Designing a minibinder against a Roseburia GntR-type protein

A phenylalanine in a loop, flanked by methionines from neighbouring helices, marked the binding site on the target, an HTH gntR-type domain-containing protein from unclassified Roseburia. The structures were computed rather than measured, as were the changes in binding, which came from a prediction model's scoring of each variant's interface.

Target sequence, possibly one domain of the protein: MIQLNYKEARPLYEQIKESIRKMVISNAFLADEKLPSVREMASQLAVNPNAIERAYQELEQDGYVYRRKDEGTFVAKENRVNEMRRRELMQKFDLVVRELSELSVSSNELAERVEVITKGDKTF

Starting binder, 87 residues: MSADEIAAEKYKEVQEKLQNLEEYSEEELEELAELAKRLTRFYLTRDSEIARDNALILDIAIFLIKNKIAKKREERRRSGGGGAGKN

This is the structural model for those sequences.
């Protein structure tokens, strides 16, 4: 049982939302599978159900899950999850590339690193 | 190896196995759940935001593992409903 630390700067529901989002992206929660109910998750984490409800609501608004009336909450379909993961990674890539450019890393060096990384990545 | 390094290796093991819980036996899943519980307790002793995030993810993971164990038990009970299966 977790005792969540209220000294954390993020509200509790945001911590829960982010944990579930990470698990969806990493396939710990598989695409299109049913999430635990609000009551079950609240019981497991020993937290107020309102925090879980809000986390699920925001995950749905962001497209990581969807709800079916009387059936519960489900992880988004695989193509949707992959689309969201690709988008997030590309945004992080853009930020990192901008910082590297400000440190005078040339576009040629960046392109060479991309080629090396993508060639080496084929064994994983 | 430090306790933090050992915990990180075990955390990675849990994360990797969560991607494919169907491949593991009930006994293996019970061992994984116990490992996740021990890691949760370890990370709750740490005073860092990363450790708190890890503990939260592990607590959710324990629930997923326990649900998978329950599902496998139900499947065995149904397939053994002719009097052969029991726990």
């Amino acid at each position: 049982m977790i005792q969540l630390n209220y000294k954390e700067a993020r509200p509790l529901y945001e911590q829960i939302k982010e944990s579930i989002r990470k698990m969806v992206i990493s396939n710990a929660f598989l695409a299109d599978e049913k999430l635990p109910s609000v009551r079950e998750m609240a019981s497991q984490l020993a937290v107020n159900p309102n925090a879980i409800e809000r986390a699920y609501q925001e995950l749905e608004q962001d497209g990581y899950v969807y709800r079916r009336k009387d059936e519960g909450t489900f992880v988004a379909k695989e193509n949707r999850v992959n689309e969201m993961r690709r988008r997030e990674l590309m945004q992080k890539f853009d930020l990192v590339v901008r910082e590297l450019s400000e440190l005078s890393v040339s576009s040629n060096e960046l392109a060479e690193r991309v080629e090396v990384i993508t060639k080496g990545d084929k064994t994983f | 190896m430090s306790a933090d390094e050992i915990a990180a290796e075990k955390y990675k093991e849990v994360q990797e196995k969560l991607q494919n819980l169907e491949e593991y036996s009930e006994e293996e899943l019970e061992e994984l759940a116990e490992l996740a519980k021990r890691l949760t307790r370890f990370y709750l002793t740490r005073d860092s935001e990363i450790a708190r995030d890890n503990a939260l993810i592990l607590d959710i993971a324990i629930f997923l593992i326990k649900n998978k164990i329950a599902k496998k038990r139900e499947e065995r009970r149904r397939s053994g409903g002719g009097g052969a299966g029991k726990n």

The binder laid its third helix across the site, while its first helix met the target loop just before that phenylalanine, Phe29. Every mutation was in the binder and was made on the incumbent, the best design up to that round.

Round 1. Ile60Asn and Ile62Gln both fell in helix 3. Ile60 had packed against target Met23, Phe29, Met41 and Leu45, whereas Ile62 only grazed target Gln44. Computed binding went down sharply, and the model could not place the binder with confidence. Putting a polar amide among four hydrophobic side chains was the likelier cause, though the mutations were not separated.

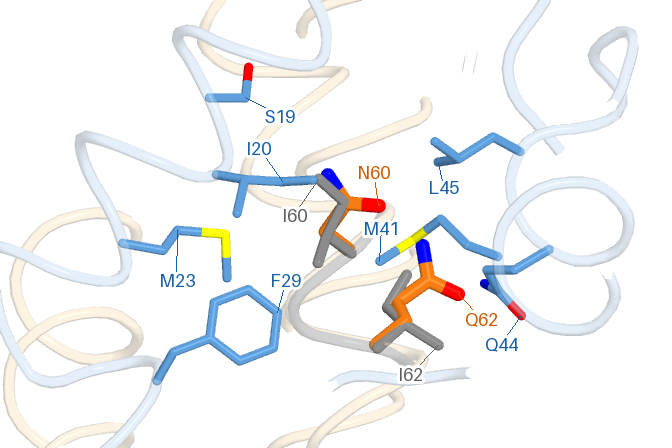
Ile60Asn and Ile62Gln on the earlier pose near target Met23, Phe29, Met41 and Gln44, with old side chains gray, new ones orange and target residues blue. Only one of the repeated predictions is pictured each time, with dashes for its possible hydrogen bonds; only those that persist from model to model count as bonds in the text.

Round 2. Leu56Glu was paired with Phe63Leu. Leu56 had nestled among target Ile2, Gln15, Ile16, Ser19 and Leu45, and Phe63, two turns along, lay over target Pro36, Glu40 and Gln44. The pair was far inferior by the score and gave no reliable pose. A carboxylate would be costly to bury in such nonpolar surroundings, but Phe63Leu may have contributed.

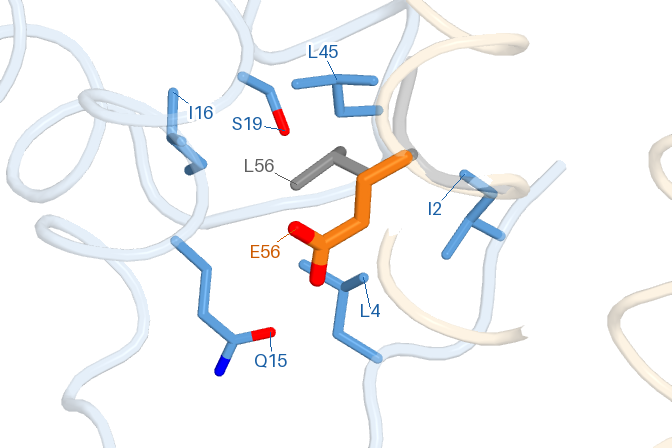
Leu56Glu overlaid on the earlier pose, with target Ile2, Gln15, Ile16, Ser19 and Leu45.

Round 3. Arg52Gln removed a charge from a helix 3 residue that had rested on target Asn5. Computed binding went down. The shorter glutamine only brushed Asn5, too modest a change to explain the result with any certainty.

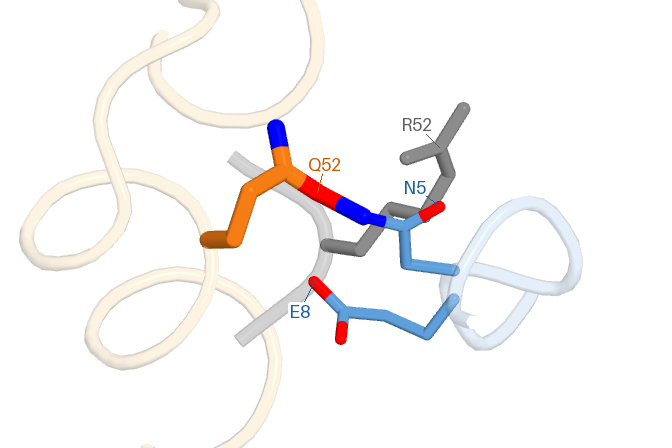
Arg52Gln beside target Asn5 and Glu8.

Round 4. Leu18Met altered the helix 1 residue that sat against target Ala28. Computed binding fell steeply, and the pose became uncertain. Branched leucine may have fitted the loop better than flexible methionine, but one small contact hardly accounted for so large a loss.

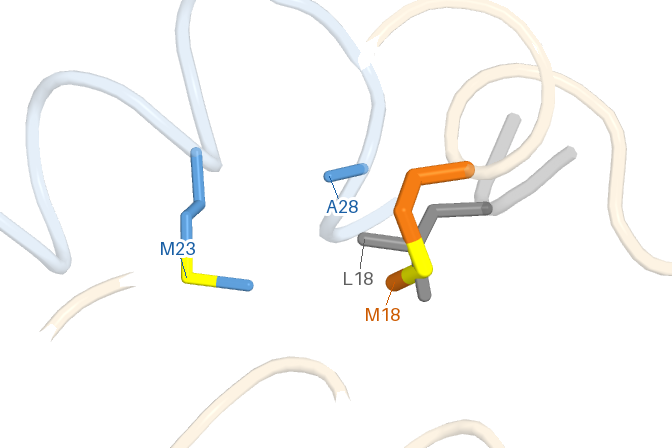
Leu18Met with target Met23 and Ala28.

Round 5. Ala55Met enlarged a helix 3 residue that had only skimmed target Ile2. By the score this was far inferior, and no dependable complex emerged. There may have been no room for a long side chain here.

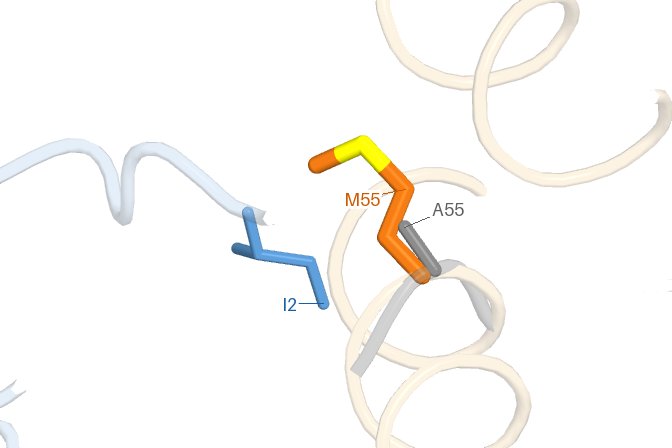
Ala55Met placed on the earlier pose, next to target Ile2.

Round 6. Arg52Leu put a hydrophobic residue where arginine had leaned on target Asn5. Computed binding was essentially unchanged, and the incumbent stayed. Leucine made no lasting contact with the target, so neither the charge nor the Asn5 contact seemed essential. The contacts did not explain why glutamine had fared worse.

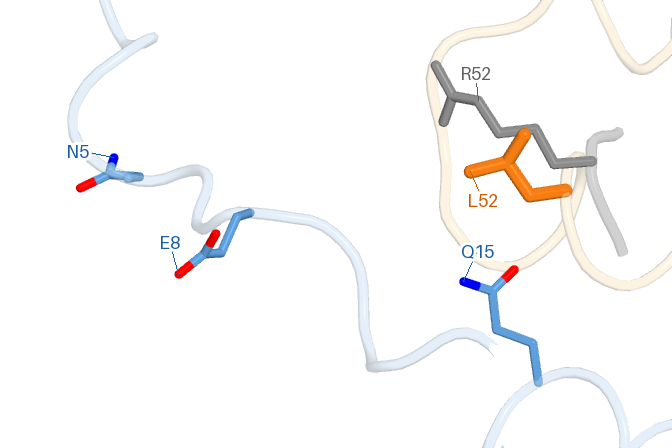
Arg52Leu near target Asn5, Glu8 and Gln15.

Round 7. Leu56Gln came with Phe63Leu, changing the leucine that touched target Ile16 and Leu45 and the ring over target Pro36. The variant proved far inferior by the score, with no trustworthy pose. A neutral amide at 56 had not rescued the pairing of round 2, which suggested that charge was not the whole problem. Both variants carried Phe63Leu, however, so the blame could not be assigned.

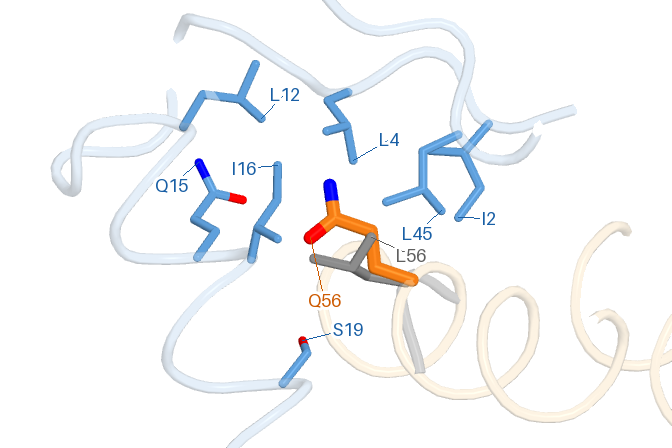
Leu56Gln set on the earlier pose, among target Leu12, Gln15, Ile16, Ser19 and Leu45.

Round 8. Leu44Ala trimmed a helix 2 residue in light contact with target Ile2 and Gln3, while Asp53Gln neutralised the helix 3 residue salt-bridged to target Arg10. Computed binding went down a long way, and the binder had no well-defined position. Losing the ion pair was a plausible cause, as was looser packing within the binder around Ala44.

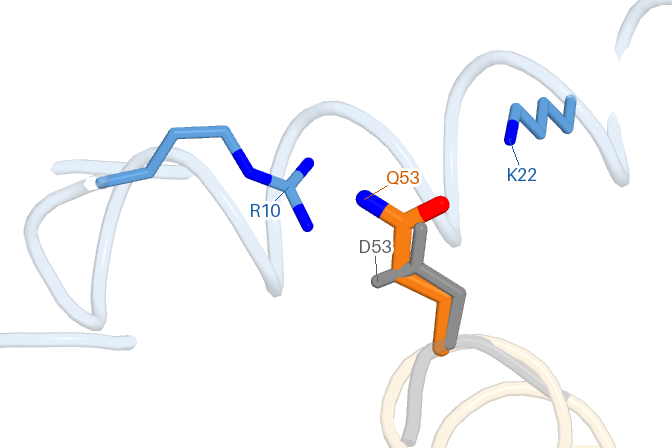
Asp53Gln overlaid on the earlier pose, with target Arg10 and Lys22.

Round 9. Arg52Gln was combined with Phe63Tyr. The arginine had touched target Asn5, and the phenylalanine covered target Pro36, Glu40 and Gln44. The score rated the combination far inferior, and its docking was uncertain. Since Arg52Gln alone had cost less, the tyrosine probably added to the loss, although the reason was unclear.

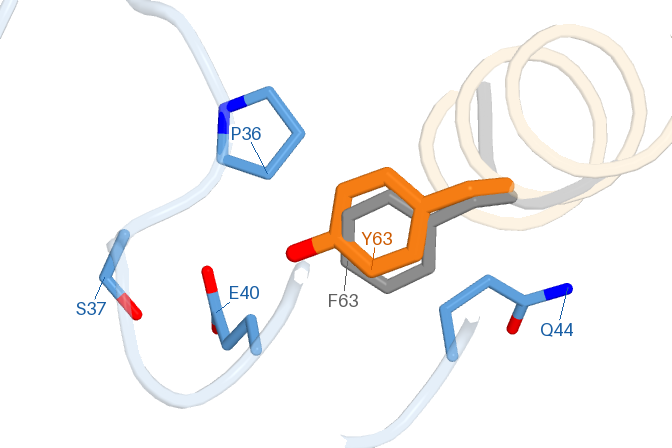
Phe63Tyr on the earlier pose, facing target Pro36, Ser37, Glu40 and Gln44.

Round 10. Gln15Met and Gln19Lys changed successive turns of helix 1. Binder Gln15 had made no consistent contact, and Gln19 lay against target Asn27. Computed binding went up, and this variant became the incumbent. Met15 just reached target Ala28, while Lys19 kept the Asn27 contact. The two long side chains may have covered the loop better, but neither could be credited alone.

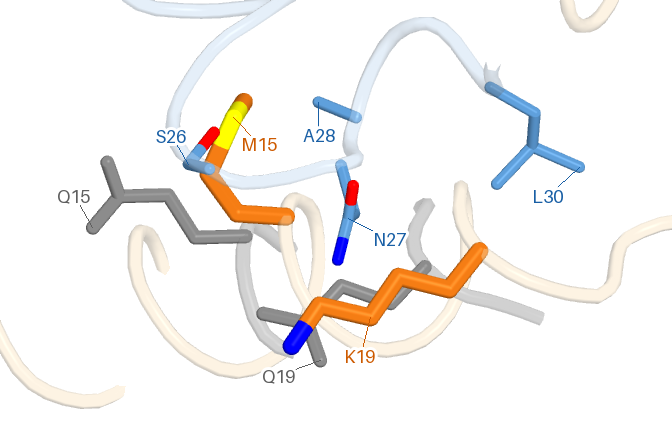
Gln15Met and Gln19Lys along target Ser26, Asn27, Ala28 and Leu30.

Round 11. Lys19His was joined by Asp59Phe. Lys19 had rested on target Asn27, while Asp59, in helix 3, packed against target Leu45 and made two hydrogen bonds to target Gln44, one involving backbone. A large drop in computed binding followed, without a credible pose. A phenyl ring could not replace the side-chain hydrogen bond and may have crowded the interface; the histidine's share was unknown.

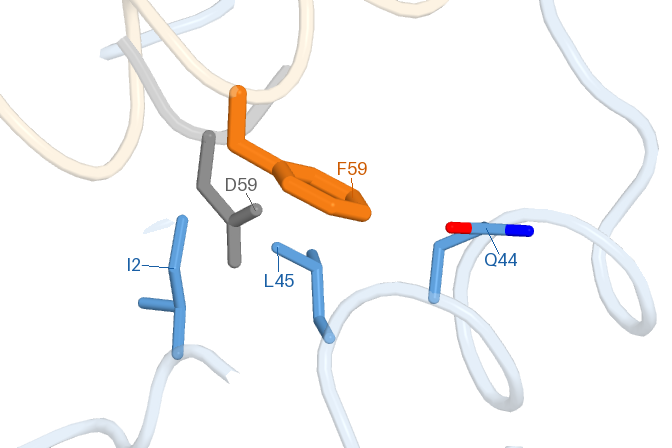
Asp59Phe beside target Ile2, Gln44 and Leu45.

Round 12. Ile57Ala accompanied Phe63Tyr. Ile57, in helix 3, had spanned target Ser19, Lys22 and Met23, and Phe63 still lay on target Pro36, Glu40 and Gln44. This design was inferior by the score. Tyr63 kept those partners and hydrogen-bonded to Glu40, and binder Asp53 gained a backbone hydrogen bond to target Ser19. Ala57, however, reached only Met23, and binder Leu56 lost target Ser19 and Leu45. The new bonds apparently did not repay the thinner packing, though either mutation could have been responsible.

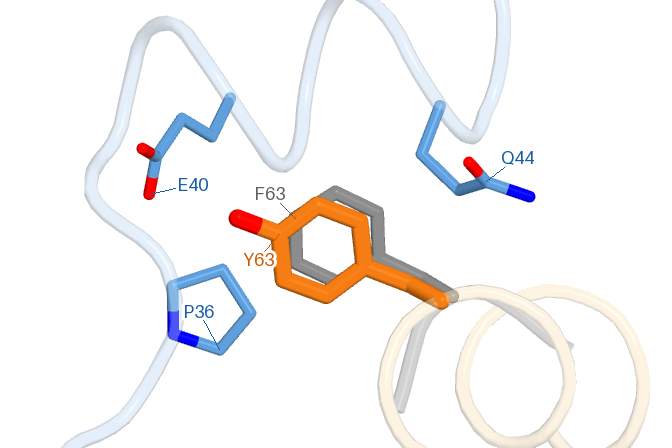
Phe63Tyr with target Pro36, Glu40 and Gln44.

Round 13. Glu49Asp and Arg52Glu reworked the charged start of helix 3. In the incumbent, Glu49 formed a salt bridge with target Arg10 while lying near the like charge of target Glu8, and Arg52 touched Glu8 and hydrogen-bonded to target Gln15. Computed binding went down. Asp49 still touched Arg10, but the salt bridge passed to Glu52, and binder Asp53 and Ile57 both lost target Lys22. Moving the ion pair may have shifted the helix away from that lysine.

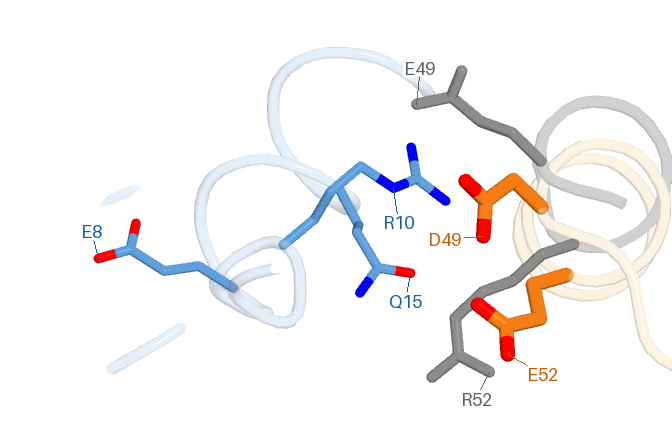
Glu49Asp and Arg52Glu around target Glu8, Arg10 and Gln15.

Round 14. Phe63Val substituted a small branched side chain for the ring over target Pro36, Glu40 and Gln44. The variant was superior by the score and took over as incumbent, retaining Met15 and Lys19. Val63 kept Pro36 and Gln44, and binder Asn67 gained a hydrogen bond to Glu40. Binder Glu49 stopped packing against target Arg10, Leu56 left target Leu45, and Asp59 lost its backbone bond to Gln44. Less bulk perhaps let the end of the helix settle closer. The result also pointed towards position 56 in rounds 2 and 7, since the ring was evidently dispensable.

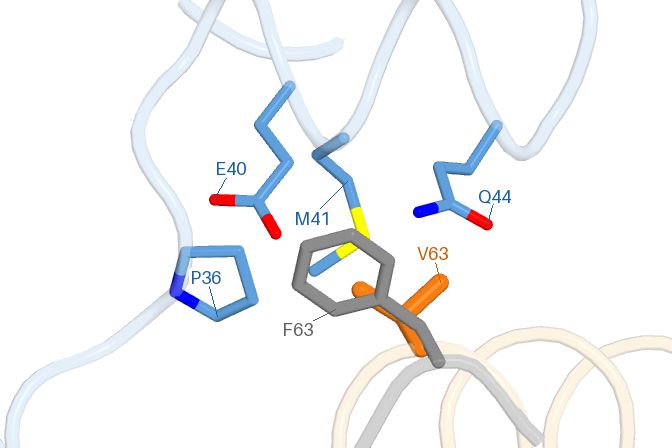
Phe63Val against target Pro36, Glu40, Met41 and Gln44.

Round 15. Leu56Gln and Leu64Asn exchanged two helix 3 leucines for amides. Leu56 had been touching target Gln15, Ile16 and Ser19, and Leu64 target Phe29 and Pro36. Computed binding went down heavily, leaving no convincing pose. Every polar replacement of Leu56 had now accompanied a large loss, consistent with a need for hydrophobic packing, though none was tested alone.

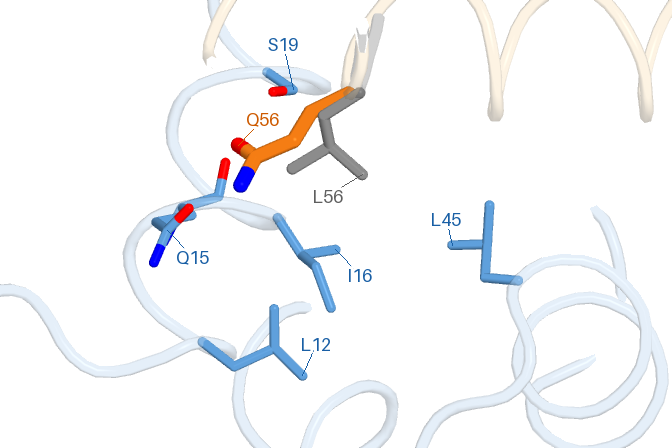
Leu56Gln laid onto the earlier pose, with target Gln15, Ile16, Ser19 and Leu45.

Round 16. Ile60Tyr introduced an aromatic ring where isoleucine had fitted between target Met23, Met41 and Leu45. It scored as far inferior, and the binder's placement was unreliable. Tyrosine was probably too bulky, or its hydroxyl too polar, for this pocket. Together with round 1, that suggested a preference for a medium-sized aliphatic residue.

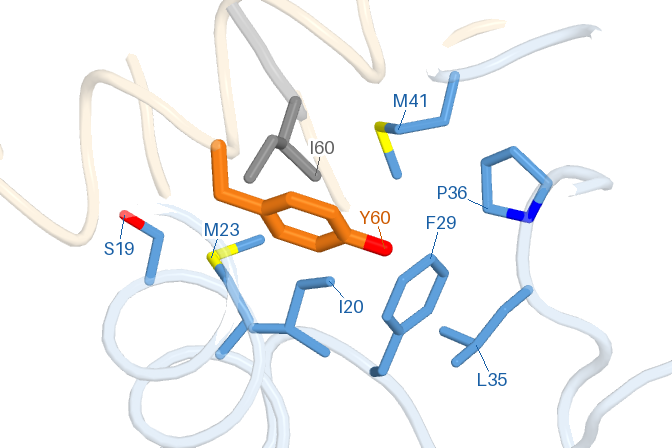
Ile60Tyr among target Ile20, Met23, Phe29, Leu35 and Met41.

Round 17. Lys19Arg was made together with Leu64Lys. Lys19 had lain against target Asn27, and Leu64 against target Phe29 and Pro36. Up went computed binding, and the variant replaced the incumbent. Arg19 preserved the Asn27 contact. Lys64 still packed against Phe29, but now also formed a salt bridge with target Glu33 and a hydrogen bond to the backbone of target Ala28, while binder Ile60 regained Phe29. Lysine probably suited this rim because its methylenes could cover the ring while its amine reached polar partners, a span asparagine lacked. Arg19 may have shared in the gain.

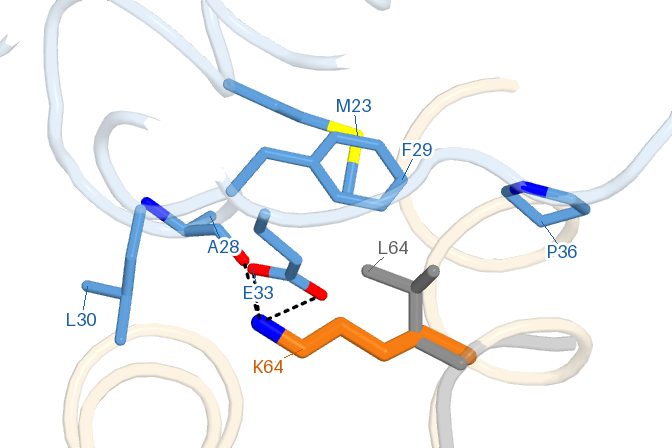
Leu64Lys with target Ala28, Phe29, Glu33 and Pro36.

The round 17 design was the best overall. It carried Gln15Met, Gln19Arg, Phe63Val and Leu64Lys, was far superior to the start by the score, and had a confidently predicted interface.

Final binder: MSADEIAAEKYKEVMEKLRNLEEYSEEELEELAELAKRLTRFYLTRDSEIARDNALILDIAIVKIKNKIAKKREERRRSGGGGAGKN

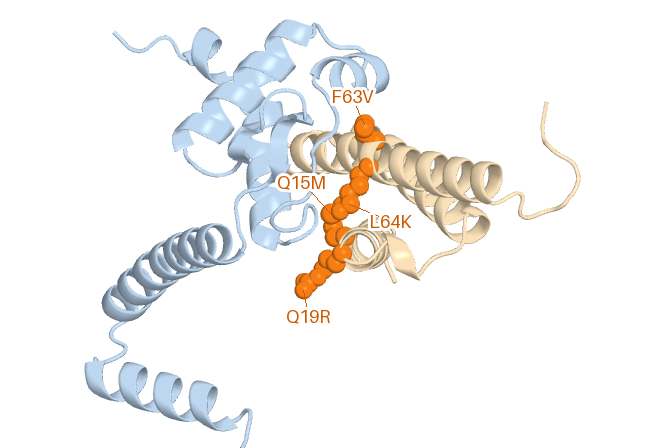
The final complex, with the target pale blue, the binder pale orange and side chains that differ from the start as orange spheres.

For this target, the predictions favored an aliphatic stripe along binder helix 3: Leu56 against target Gln15, Ile16 and Ser19, Ile57 against target Ser19, Lys22 and Met23, and Ile60 in the pocket of target Met23, Phe29, Met41 and Leu45. Compact valine was preferred to an aromatic ring at 63, beside target Pro36, with binder Asn67 bonding to target Glu40.

Around that stripe they favored complementary charges, with binder Glu49 and Asp53 facing target Arg10, Asp53 also reaching target Lys22, and a long basic side chain at 64 reaching across target Phe29 to Glu33. On helix 1, they favored Leu18 against target Ala28 and, with less certainty, methionine at 15 and lysine or arginine at 19, by target Asn27.

The clearest things to avoid, from single mutations, were tyrosine at 60, methionine at 18 or 55, and glutamine at 52. Paired mutations also argued, less firmly, against polar residues at 56 or 60, a smaller residue at 57, a ring at 59 and loss of the acid at 53.